Engineer: The target is Plasmid stabilization system, from Nitrosomonadales: MPVRFASSAEADLLDLWLVIAEDNLTAADTVLDSIYGTAMLIGTQPEMGRARPELAEGLRSFPTKTPYNIFYLPDSDGVIVIRVLRHARDIDAEFF

The starting nanobody is: EVQLVESGGGLVQTGDSLRLSCAASGSSFDIGSAAWFRQAPGKQRELVARVLSDGSTSYADFAKVRFTISRDTAKQTVYLQMSSLRPEDTAVYYCAVLISIRGYWGQGTQVTVSS

Modelled complex:
Amino acid sequence: MPVRFASSAEADLLDLWLVIAEDNLTAADTVLDSIYGTAMLIGTQPEMGRARPELAEGLRSFPTKTPYNIFYLPDSDGVIVIRVLRHARDIDAEFF
Amino acid sequence: EVQLVESGGGLVQTGDSLRLSCAASGSSFDIGSAAWFRQAPGKQRELVARVLSDGSTSYADFAKVRFTISRDTAKQTVYLQMSSLRPEDTAVYYCAVLISIRGYWGQGTQVTVSS
């Protein structure tokens, strides 16, 4: 199933990549690759993420092997990633 | 493979303007979001400006008034228009882009502002 990235997720990905790249460009690329691989996995099994109705209707989250979690919604023919946020961050519905 | 080429740097005087360009080549993809950042000798790299695929922008505090980031999707090029340049703007300027969530980093272009 197609996996798309909303502008909000795109901003999250650029921001996290830039922060990591300040210290280690190879690590920054590795983190993006890990997040992308996890997003592709979500596309094959969209229901695998934890439902987060307290944040937004239909929203699911799934942890990556990095410090970041993926937040996504169903899309017409797949899933759309809405945010990619650090797992320790305080999260509320305003992020969605 | 995608390659980024920055250009437009050089030696200028305080108060001058420069426009930096970052062109993506070898790609049938559209540039998604993009950013410029800079690194002066002995300092950490710092974000200058970014633009997202929807056109929204944000800037570092030192850049908010004097610099403008823009993108020309037809040319697959990202620009940084710099005005009222100061000696503290002396740095190597790097562009970074996301294309389908992969990050690409340019080689940098030197900007030197003399007093």

Every binding verdict here comes from scoring predicted interfaces, so structures and outcomes alike are computed, not measured.

Numbering each chain sequentially, what happens with the binder changes S to W at position 53 in CDR2, plus S to I at position 100 and I to G at position 101 in CDR3?

Analyst: The design ranks worse, with no reliable binding pose. S53 originally hydrogen-bonds to target E10, while I101 rests against target F5, L13 and Y36. Losing the hydroxyl or that hydrophobic side chain could explain it.

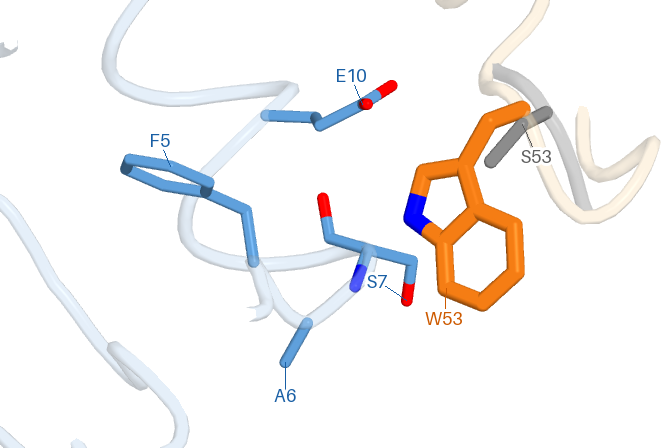
S to W at position 53, with the old side chain gray, the new one orange, and target F5, A6, S7 and E10 blue. Throughout, dashed lines are the polar contacts of just the one model drawn; only those that persist from model to model count as bonds in the text.

Engineer: What about L to Y at position 98, I to L at position 101 and G to L at position 103, all in CDR3?

Analyst: It ranks about the same, so the starting design stays. The binder sits differently: Y98 keeps target L13 and L14 and adds L32, L101 retains target F5 and Y36 but loses L13, and L103 leans on target W17. Gains and losses may cancel.

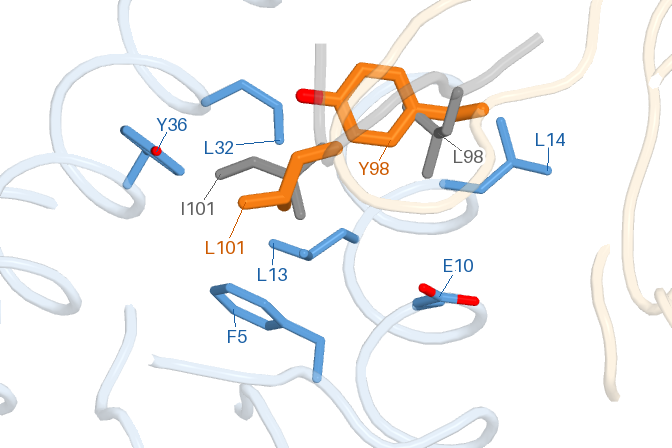
L to Y at position 98 and I to L at position 101, with target F5, L13, L14, L32 and Y36.

Engineer: And T to A at position 57 with S to A at position 58, in CDR2?

Analyst: The modelled interface improves, making this the best design so far. Neither position holds a target contact before or after. Binder L98 trades target L13 for W17, and binder R50 loses its salt bridge to target D15. These contacts don't explain the gain.

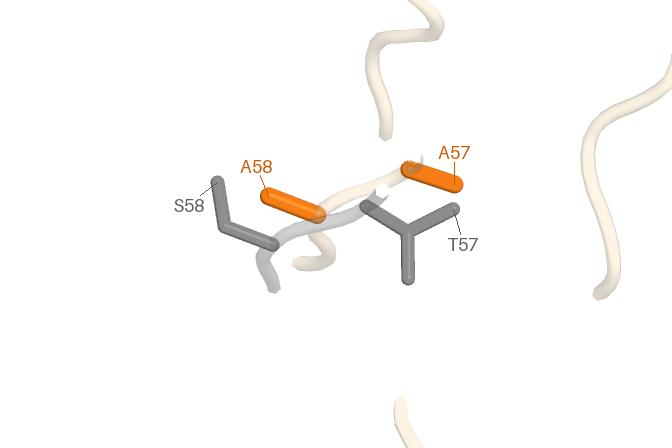
T to A at position 57 and S to A at position 58, with no target residue near enough to draw.

Engineer: Keeping those alanines, how about F to S at position 29 in CDR1, A to I at position 57 and R to K at position 102 in CDR3?

Analyst: That is inferior by the score. Binder positions 29 and 57 still lack lasting contacts, and K102, like the arginine, only grazes target L32 and D33. The cost may be indirect, as binder S33 lets go of target E10 and binder A96 leaves target W17.

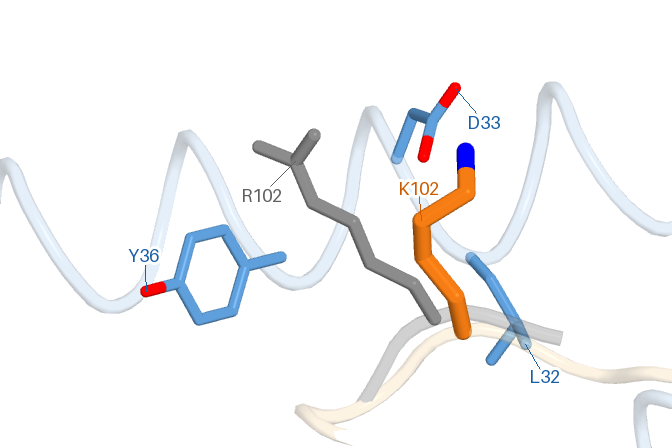
R to K at position 102, beside target L32, D33 and Y36.

Engineer: What do V to I at position 97, R to W at position 102 and Y to M at position 104 do in CDR3?

Analyst: The design ranks far worse and cannot be placed with confidence. Beforehand, V97 and Y104 merely brush target W17, and R102 is similarly peripheral. Such light contacts explain little; altered loop shape or lost charge might matter.

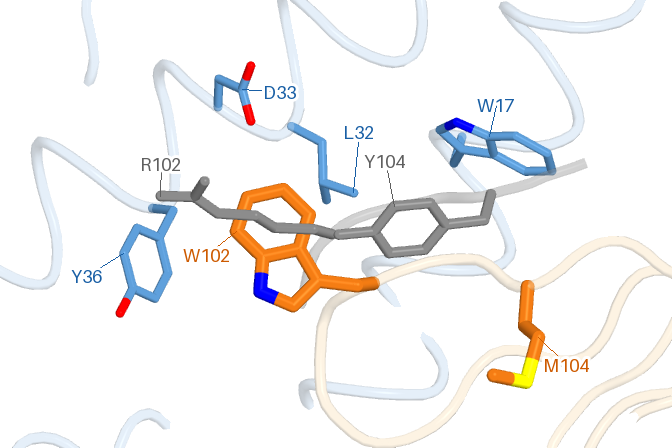
R to W at position 102 and Y to M at position 104, with target W17, L32, D33 and Y36.

Engineer: How does S to I at position 33 in CDR1 fare with A to Q at position 96 and L to S at position 98 in CDR3?

Analyst: The modelled interface deteriorates sharply, leaving the pose uncertain. In the best design so far, S33 makes a backbone hydrogen bond with target E10, A96 meets target W17, and L98 covers target L14 and W17. Crowding near E10 and polar groups against that hydrophobic patch are both plausible causes.

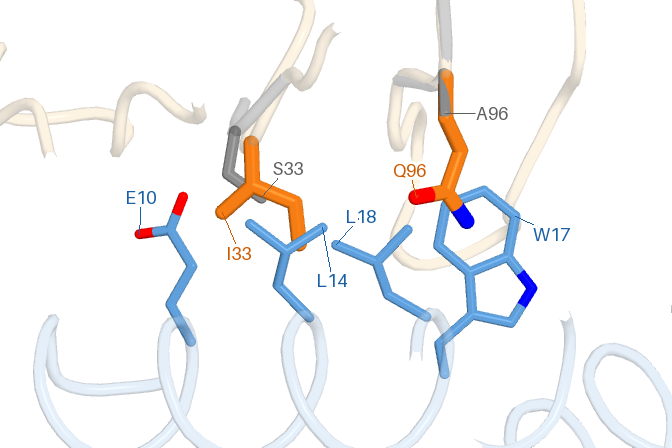
S to I at position 33 and A to Q at position 96, overlaid on the earlier pose with target E10, L14, W17 and L18.

Engineer: And L to W at position 52 in CDR2, with G to Y at position 103?

Analyst: It is far inferior by the score, with no dependable pose. L52 normally lies against target A11, while G103 skims target W17, D29 and L32. Large aromatic rings may not fit at one or both sites.

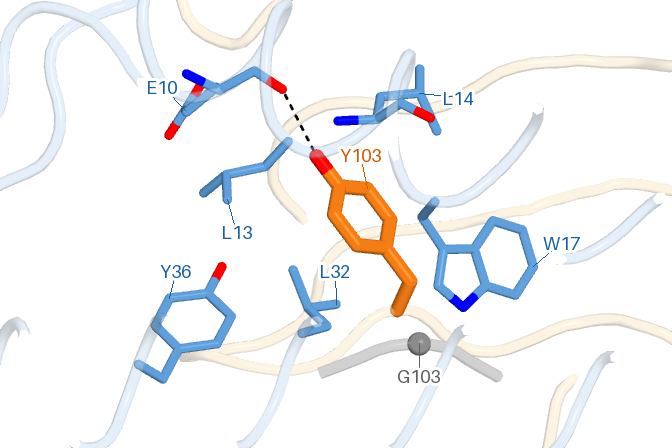
G to Y at position 103, among target L13, L14, W17, L32 and Y36.

Engineer: What about S to G at position 33 and L to F at position 52?

Analyst: This ranks worse. F52 keeps the contact with target A11, but G33 gives up target E10 and only brushes L14. Binder S53 loses its backbone hydrogen bond with target E10, while binder L98 and W105 lose target W17 and A21, respectively. The serine may help seat the binder, though its effect isn't isolated.

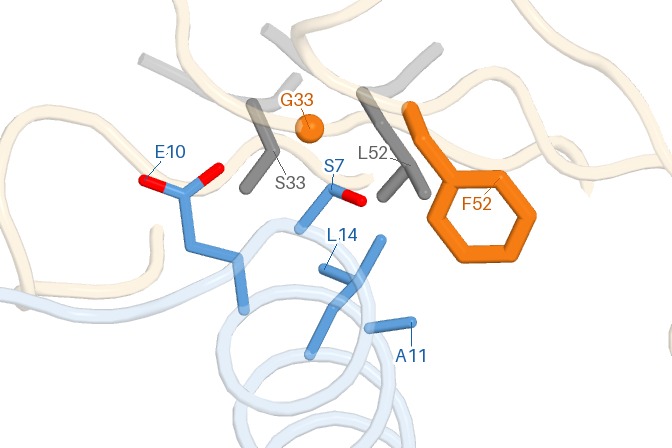
L to F at position 52 and S to G at position 33, with target S7, E10, A11 and L14.

Engineer: And S to L at position 33 with S to H at position 53?

Analyst: The design ranks far worse, and no convincing pose emerges. Both original serines hydrogen-bond with target E10, so larger side chains probably disturb the close fit around that glutamate.

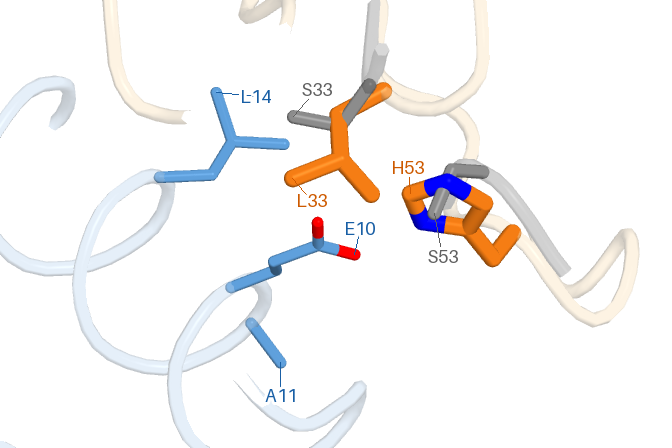
S to L at position 33 and S to H at position 53, near target E10, A11 and L14.

Engineer: What follows from G to H at position 32 in CDR1, S to V at position 100 and G to M at position 103?

Analyst: The modelled interface deteriorates. The original residues touch the target only lightly; now H32 meets target A11, V100 grazes target E10, and M103 presses on target L14 and W17. However, the binder shifts, and its S33 and S53 lose their backbone hydrogen bonds with target E10. The added packing apparently doesn't compensate.

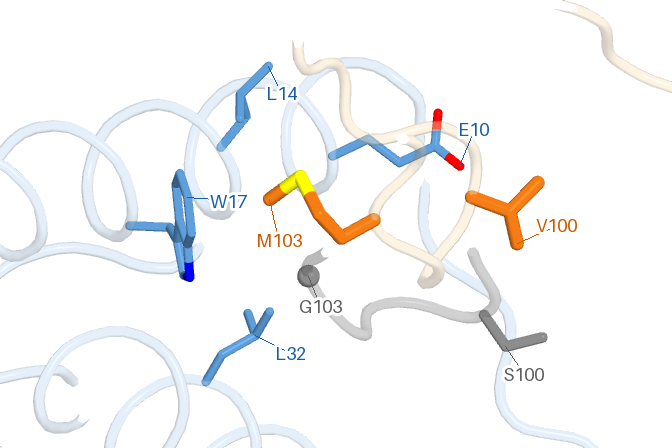
G to M at position 103 and S to V at position 100, with target E10, L14, W17 and L32.

Engineer: How about R to M at position 50 in CDR2, L to I at position 52 and A to N at position 96?

Analyst: By the score it is much inferior, and its placement is unresolved. The replaced residues sit against target L14, A11 and W17, respectively. Different branching beside A11 or a polar amide beside W17 could spoil the fit, as could losing arginine.

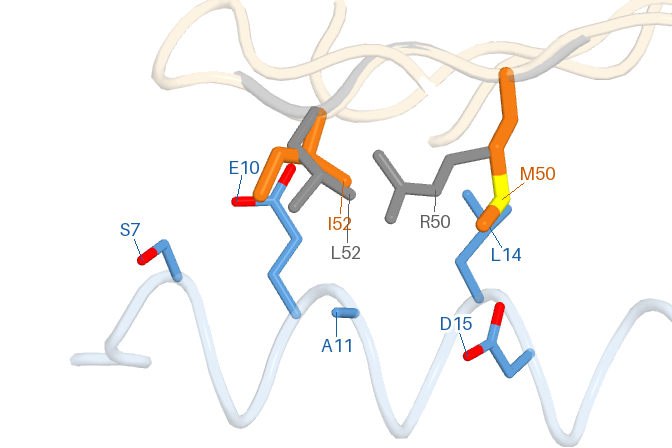
L to I at position 52 and R to M at position 50, overlaid on the earlier pose with target A11, L14 and D15.

Engineer: What about S to T at position 28 and F to D at position 29 in CDR1, with I to R at position 101?

Analyst: It ranks far better and becomes the best design so far. Neither CDR1 position engages the target steadily. Of the isoleucine's target partners, F5, L13, L32 and Y36, R101 keeps only Y36, whose ring can suit arginine's flat, charged end. Binder L52 gains target S7, binder L98 gains target L32, and binder G103 forms a backbone hydrogen bond with target D29. These seem to outweigh losses at binder S33, A96 and W105, but no single change can take the credit.

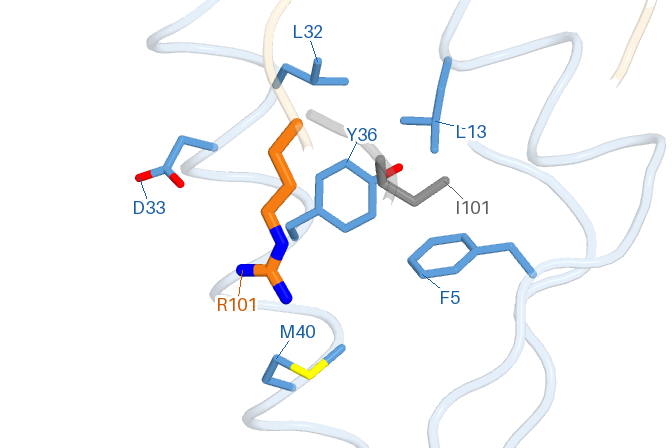
I to R at position 101, with target F5, L13, L32, D33, Y36 and M40.

Engineer: From that design, what do L to R at position 52, S to N at position 53 and G to M at position 103 do?

Analyst: The modelled interface deteriorates greatly. R52 gains a salt bridge to target D15 but leaves S7 and E10, while N53 keeps a hydrogen bond to target E10 without the backbone one. M103 exchanges the bond to target D29 for packing against L14 and W17. The pose shifts and binder R50 and L98 lose target L14, so the new contacts seem to displace more useful ones.

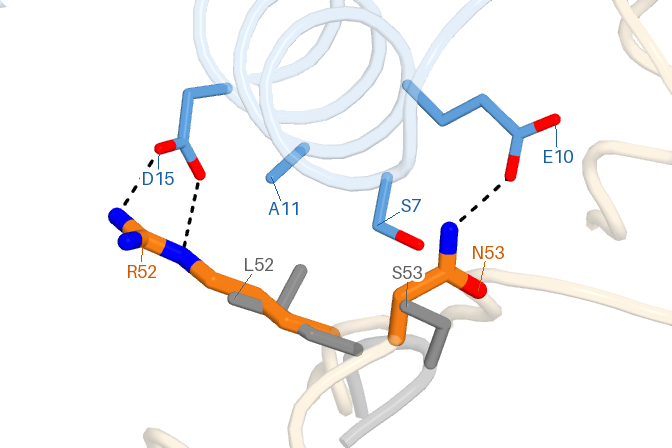
L to R at position 52 and S to N at position 53, with the old binder overlaid on the new pose beside target S7, E10, A11 and D15.

Engineer: And L to K at position 52 with R to D at position 102?

Analyst: That ranks far worse, without a trustworthy pose. In the best design so far, L52 fits against target S7, E10 and A11, and R102 forms a salt bridge with target D29. Aspartate would likely repel that carboxylate, and lysine may fit leucine's site poorly.

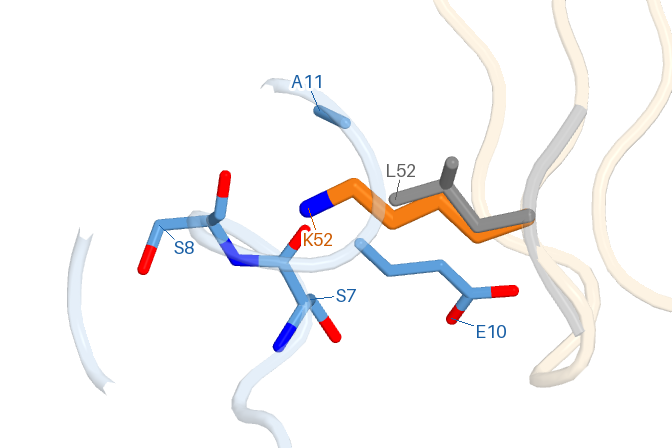
L to K at position 52, overlaid on the earlier pose with target S7, S8, E10 and A11.

Engineer: What does G to S at position 103 do alone?

Analyst: It is far inferior by the score. Serine touches target W17 and hydrogen-bonds to target D29, but the backbone bond to D29 disappears, and binder L98 loses target L14. Although binder A96 and W105 regain contacts, this pose appears to depend on glycine's small size or backbone freedom.

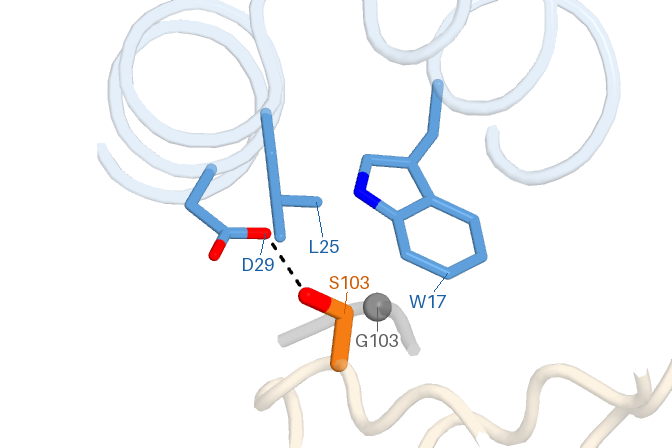
G to S at position 103, beside target W17, L25 and D29.

Engineer: And S to G at position 100 alone?

Analyst: The design is superior by the score, and the change is kept. Serine has no lasting contact, and glycine only grazes target Y36. Contacts hardly explain the gain; glycine may let CDR3 settle more comfortably.

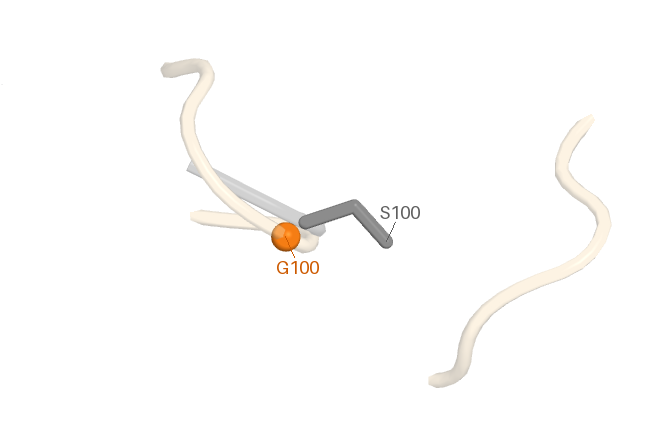
S to G at position 100, with no target residue near enough to draw.

Engineer: Which design is best overall?

Analyst: That last one, which ranks far better than the start and has a confidently predicted interface. It carries T28, D29, A57, A58, G100 and R101: EVQLVESGGGLVQTGDSLRLSCAASGSTDDIGSAAWFRQAPGKQRELVARVLSDGSAAYADFAKVRFTISRDTAKQTVYLQMSSLRPEDTAVYYCAVLIGRRGYWGQGTQVTVSS

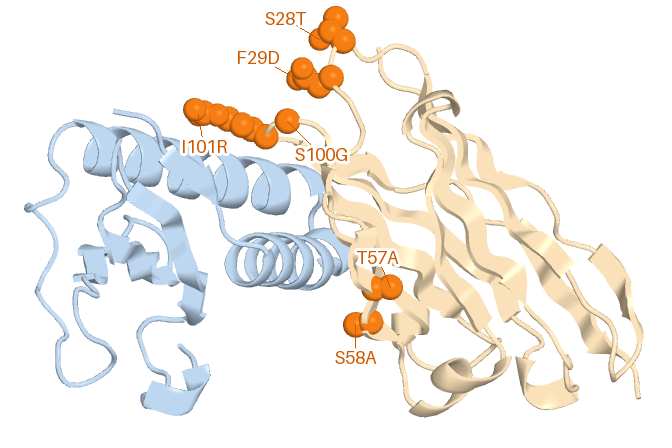
The whole final complex, with the target pale blue, the binder pale orange and side chains that differ from the start as orange spheres.

Engineer: What does this target want from a binder?

Analyst: The predictions favor hydrophobic cover for its helices: binder L98 against target L14, W17 and L32, framework W105 against target W17, L18 and A21, framework F37 on target L18, and the long R50 side chain on target L14. Around target E10, they favor small polar serines at binder positions 33 and 53, with leucine at 52.

In CDR3, they favor positive residues facing the target's acids, with R101 forming a salt bridge to target D33 and lying against Y36, and R102 beside target D29. Glycine is preferred over serine at position 100 and at position 103, whose backbone bonds to target D29. Only those two preferences come from isolated changes.

The combined changes suggest avoiding bulk at binder positions 33 and 53, charge or aromatic rings at 52, polar residues at 96 and 98, and an acid at 102. Added packing tends not to pay when it costs the backbone hydrogen bonds to target E10 or D29.